The target is an archaeal protein containing an IclR-type helix-turn-helix domain, and the sequence shown may cover just one domain of it.

Target sequence: MQQLISGRKIEDDSRKDAILEVISDKYCRAILENSMEKPKSAMEISAETKIPISTVYRRLQTLHDNKLLGISGSISEDGKKYFLYKSRIKAIATSFNGGNIEVEVVPNIS

Starting binder, a three-helix minibinder of 65 residues: NFHKYLAADLYGNSPAGRREIAEVYLDLMRDYMDHIREHGTEEELADGAELVRETEASLRELLAQ

The two are predicted to dock like this:
Amino acid sequence: MQQLISGRKIEDDSRKDAILEVISDKYCRAILENSMEKPKSAMEISAETKIPISTVYRRLQTLHDNKLLGISGSISEDGKKYFLYKSRIKAIATSFNGGNIEVEVVPNIS
Amino acid sequence: NFHKYLAADLYGNSPAGRREIAEVYLDLMRDYMDHIREHGTEEELADGAELVRETEASLRELLAQ
């Protein structure tokens, strides 16, 4: 079994299942990766990942509901308020052995 | 329930915070609809319209409490 250097084990079974479901989705993985280095708007994420904006919005809701995104407010140059999204995680390691799932996450401390 | 979670998370579920959430997302839905009318496929238009309707309903519930 391989353990991440800064990884933290997830103990709650329902939390493990939620994380596994999220990372099985290619759109969720792309959004997390695209938003690791700096906070980004939904429009920026959509443009950079080439994922349709409606799909981005639905996945941002899923990711936030599973505590994998941070959200912060921002103001555009013309004074319009909007939100920025940033991945709370940098890496996930999973193992499956004898029906036992282990999940470790590396927090995104940037 | 996303908008309710967000209002609690960012603003402690204050009435002013709920209004700010609604204002931000209504403006965003307007901008999004303008974008898909200009650049979206027929499938994106249909899916986007459903998302907007769902979002507006959720925001009305948020503001009604």

The site on the target combines a helical face, including I53, S54, Y57, R58, Q61, H64 and D65, with strands bearing I71, K80, K81, Y82 and F83. Every verdict on binding comes from a prediction of the interface, so structures and outcomes alike are computed rather than measured.

## Candidate 1

Problem: Do the binder replacements L6M and L28Q improve complementarity with the target?

Solution: Yes, predicted binding improves greatly. In helix 1, M6 lies against target I71 and F83, as leucine did. In helix 2, Q28 gives up leucine's close contact with target Y57 and only grazes Y57, Y82 and F83. These contacts do not explain the gain, and neither replacement can take sole credit. Both carry forward in the current lead.

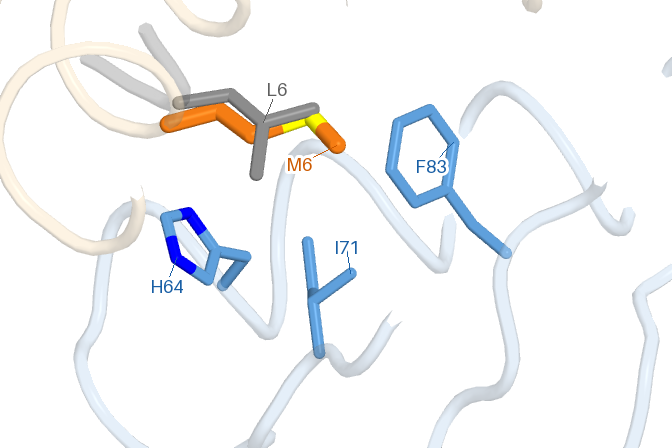
L6M, with the old side chain in gray, the new in orange, and target H64, I71 and F83 in blue. Throughout, dashed lines are the polar contacts of just the one model drawn; the discussion ignores those that don't recur across predictions.

## Candidate 2

Problem: Does D31A enhance predicted binding?

Solution: No, it sharply reduces predicted binding. D31 in helix 2 forms a salt bridge with target K80, and with alanine the binder cannot be placed reliably. The charge pair probably helps anchor this helix.

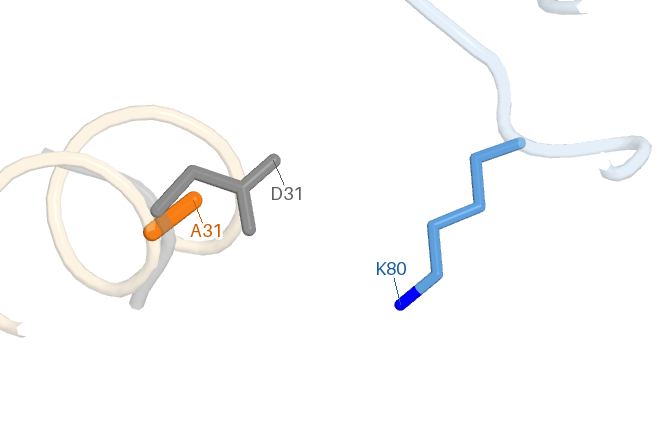
D31A beside target K80.

## Candidate 3

Problem: Tell me whether combining F2Y and Y5E gains or loses predicted affinity.

Solution: It loses a great deal of predicted affinity. In helix 1, Y2 keeps phenylalanine's contacts with target Q61 and H64 but misses I71. Where Y5 rested against target D65, E5 brings two negative charges together. Either change could be responsible.

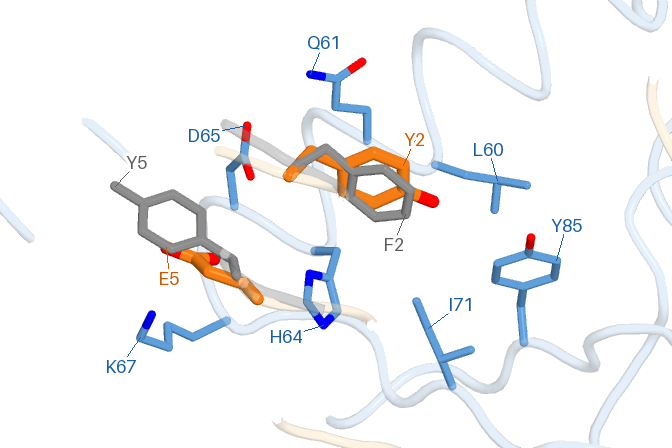
F2Y and Y5E among target Q61, H64, D65 and I71.

## Candidate 4

Problem: Does F2E improve the fit at the interface?

Solution: No, modelled binding worsens greatly. Glutamate finds no lasting contact where phenylalanine met target Q61, H64 and I71. The binder shifts, and its Y5 and M6 lose their former partners, suggesting that the ring helps seat helix 1.

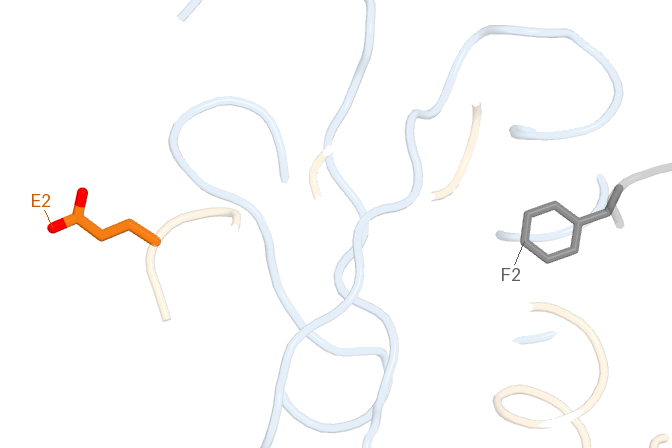
F2E, with the old binder laid onto the new pose.

## Candidate 5

Problem: Does F2D enhance computed binding?

Solution: No, computed binding falls steeply. The shorter acid behaves like glutamate: the ring's contacts vanish, the binder moves, and its M6 leaves target I71 and F83. A carboxylate seems a poor match for this partly nonpolar patch.

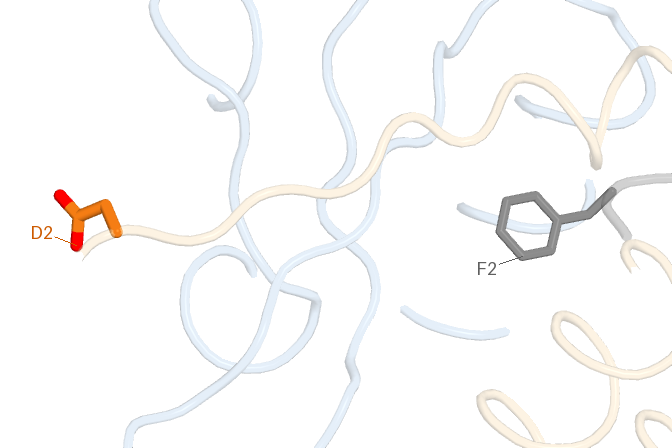
F2D, with the old binder superimposed on the new pose.

## Candidate 6

Problem: Tell me whether Y5I gains or loses predicted affinity.

Solution: It gains predicted affinity and joins the current lead. Isoleucine keeps tyrosine's contact with target D65 and adds H64. The compact, branched side chain may let helix 1 fit more snugly against the target helix.

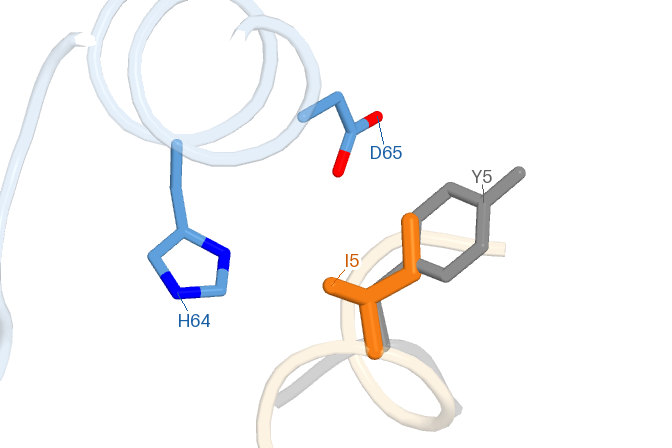
Y5I beside target H64 and D65.

## Candidate 7

Problem: Does L51N improve complementarity with the target?

Solution: No, predicted binding is far worse. L51 in helix 3 spans target S54, Y57 and R58, whereas asparagine retains only R58. Though similar in size, a polar amide probably cannot replace leucine's hydrocarbon against the target's tyrosine ring.

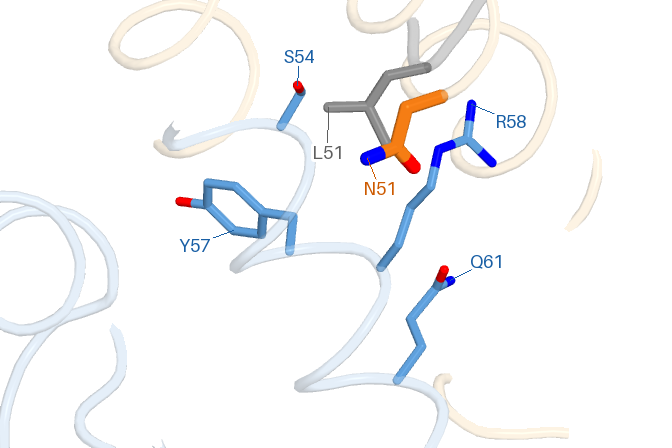
L51N with target S54, Y57, R58 and Q61.

## Candidate 8

Problem: Does D27Y enhance modelled binding?

Solution: No, it greatly reduces modelled binding. D27 in helix 2 forms a salt bridge with target K80. Tyrosine lies along that lysine and hydrogen-bonds to it, but these neutral contacts apparently cannot make up for the missing charge.

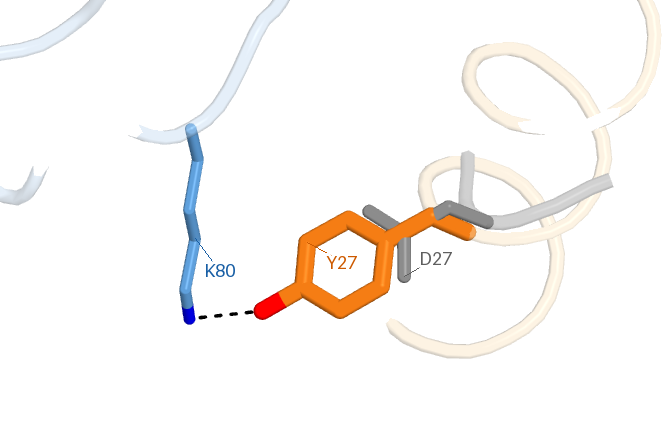
D27Y next to target K80.

## Candidate 9

Problem: Tell me whether E50F gains or loses computed affinity.

Solution: It suffers a large loss of computed affinity. At this helix 3 position, both side chains merely brush target R58, so the contacts leave the result unexplained. Removing a negative charge near arginine may contribute.

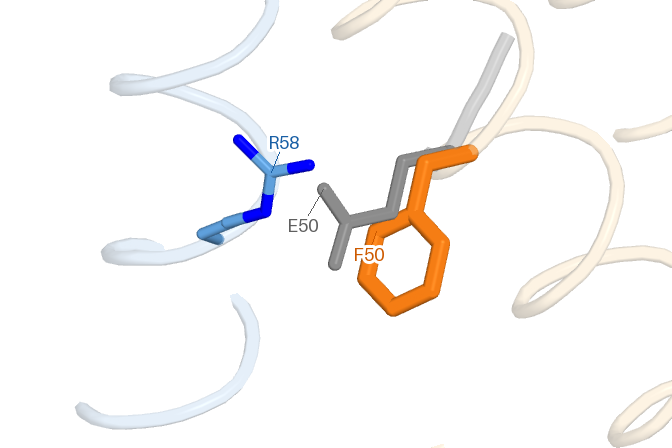
E50F near target R58.

## Candidate 10

Problem: Does F2Y on its own improve the fit?

Solution: No, predicted binding worsens severely. Tyrosine makes no consistent contact where phenylalanine engaged target Q61, H64 and I71. The added hydroxyl is thus costly even without Y5E, perhaps because the patch cannot accommodate a polar tip on the ring.

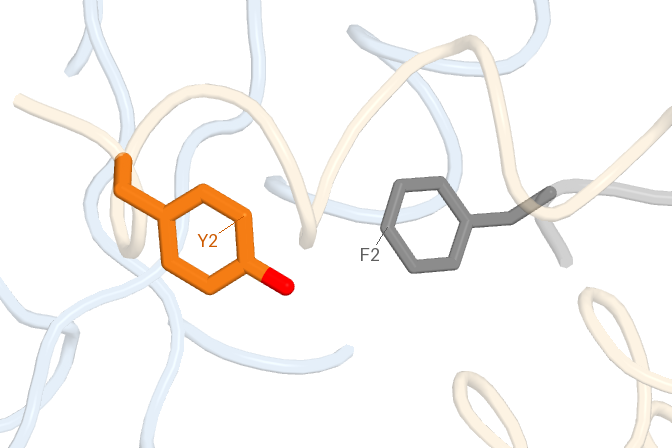
F2Y, with the old binder overlaid on the new pose.

## Candidate 11

Problem: Do V24N and D31E together enhance predicted binding?

Solution: No, they reduce predicted binding by a wide margin. In helix 2, N24 keeps valine's contacts with target K81 and F83 but loses Y82. E31 preserves the salt bridge to target K80, while binder D27 loses its own. The two replacements' effects cannot be separated here.

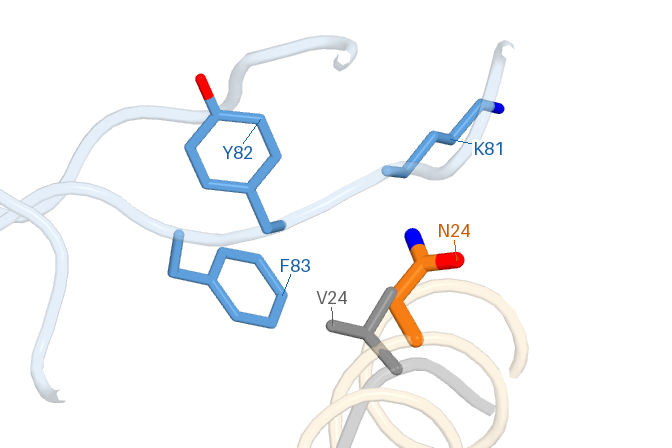
V24N against target K81, Y82 and F83.

## Candidate 12

Problem: Tell me whether V24D gains or loses modelled affinity.

Solution: It loses modelled affinity heavily. Aspartate adds a salt bridge to target K81 but, like asparagine, drops valine's contact with Y82. Binder D27 again loses its bridge to target K80. This strand surface appears to prefer a nonpolar partner, even over a new charge pair.

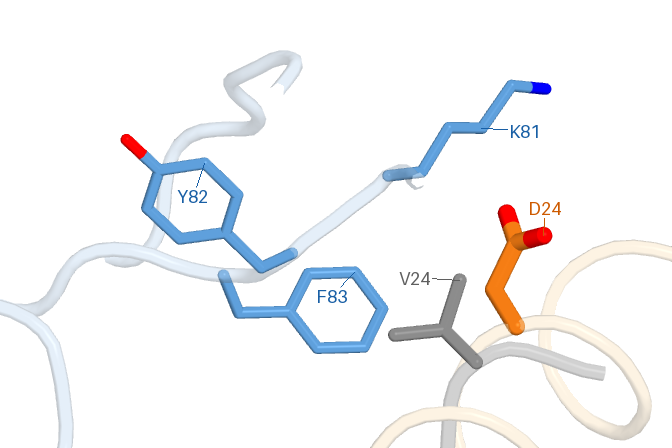
V24D against target K81, Y82 and F83.

## Candidate 13

Problem: Does Y32M improve complementarity at the interface?

Solution: Yes, predicted binding improves, and Y32M enters the current lead. From helix 2, methionine keeps tyrosine's contacts with target I53 and S54 and also reaches Y57, plausibly because its flexible chain follows the surface better. Other binder residues adjust: Y25 moves its hydrogen bond from target Y85 to Q61, and Q28 moves its own from target Y57 to the backbone of F83.

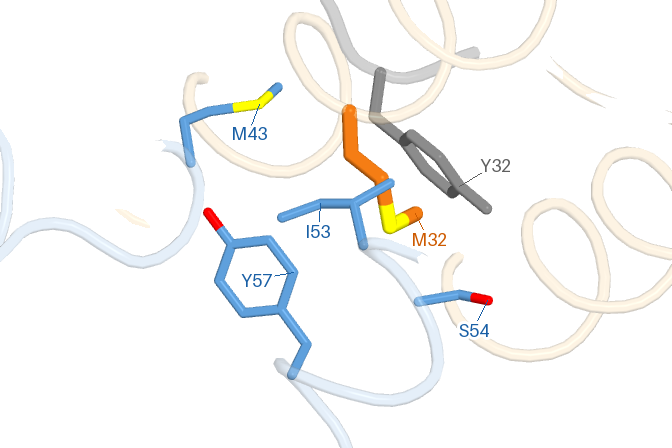
Y32M among target M43, I53, S54 and Y57.

## Candidate 14

Problem: Does G48T enhance computed binding?

Solution: No, it reduces computed binding. G48 in helix 3 scarcely reaches target S54, and threonine adds only a glancing contact with I53. Meanwhile, binder M32 and D47 lose their hold on S54, and binder E44 leaves target P52. The extra bulk may wedge the surfaces apart.

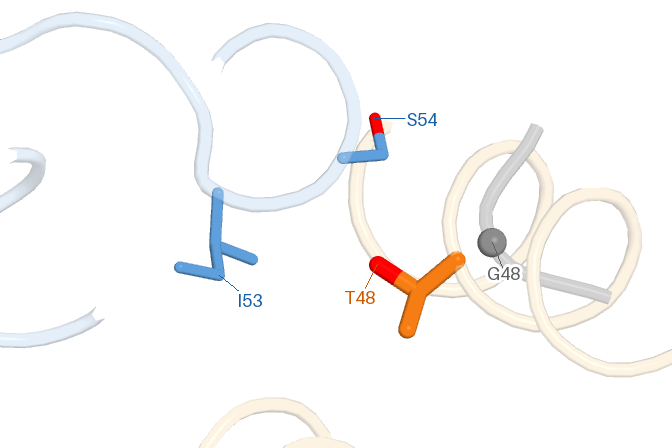
G48T near target I53 and S54.

## Candidate 15

Problem: Tell me whether Q28R gains or loses predicted affinity.

Solution: Neither; predicted affinity is about the same, and the current lead keeps Q28. Arginine trades glutamine's hydrogen bond to the target backbone at F83 for one at K81, and lies against K80 and Y82. It also brings positive charge near K80, whose bridge to binder D27 disappears. Gains and losses may cancel.

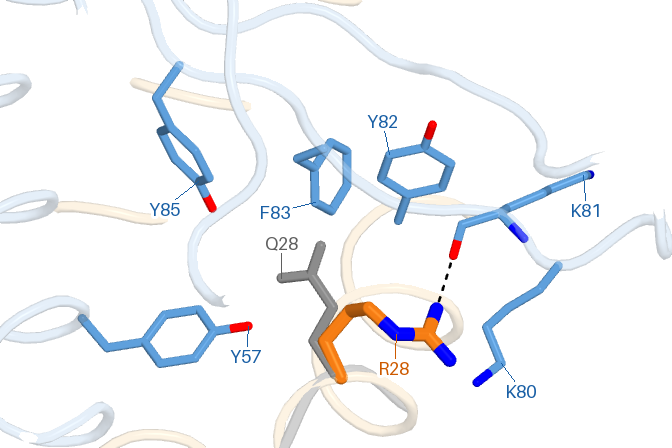
Q28R with target K80, K81, Y82 and F83.

## Candidate 16

Problem: Does D9T improve the fit with the target?

Solution: No, modelled binding is essentially unchanged, so D9 stays. This helix 1 aspartate hydrogen-bonds to target H64, which threonine only skims. The bond seems to add little, as is common where water competes for polar groups.

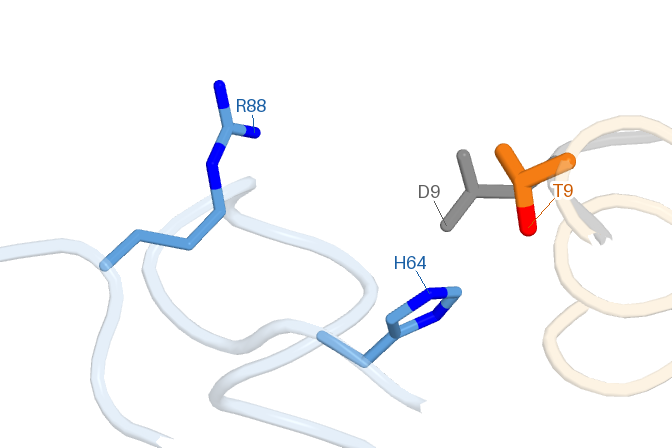
D9T with target H64 and R88.

## What the predictions favor

The best design overall is candidate 13, which carries Y5I, L6M, L28Q and Y32M. Its interface is modelled with confidence, and it is predicted to bind far better than the start.

Final sequence: NFHKIMAADLYGNSPAGRREIAEVYLDQMRDMMDHIREHGTEEELADGAELVRETEASLRELLAQ

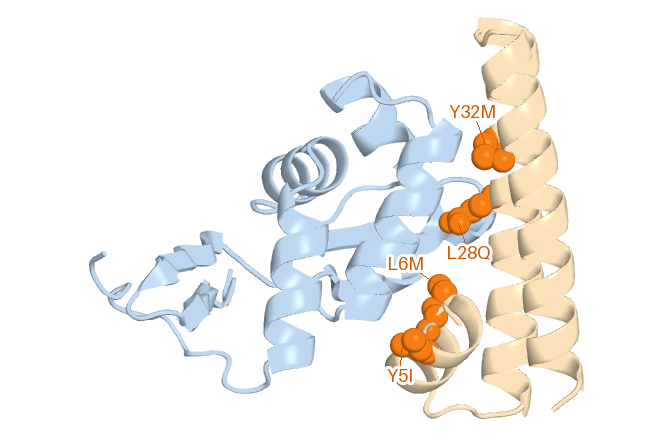
The final complex, with the target in pale blue, the binder in pale orange, and the side chains changed by Y5I, L6M, L28Q and Y32M as orange spheres.

The predictions favor a nonpolar anchor on each binder helix: phenylalanine at position 2 against target Q61, H64 and I71; valine at 24 against K81, Y82 and F83; and leucine at 51 against S54, Y57 and R58. They also favor aspartates at 27 and 31, both paired with target K80. Isoleucine at 5 and methionine at 32 are preferred to tyrosine, while M6 and Q28 are supported only as a pair. There is some latitude at binder position 9, which accepts threonine, and at 28, which accepts arginine.

The predictions argue against putting polar or charged groups on the nonpolar anchors, even a single hydroxyl on F2. They likewise disfavor removing either acid facing target K80, enlarging binder G48 to threonine, or exchanging binder E50 for phenylalanine. On this target, a new hydrogen bond or salt bridge is best weighed against the nonpolar contacts and charge pairs it displaces.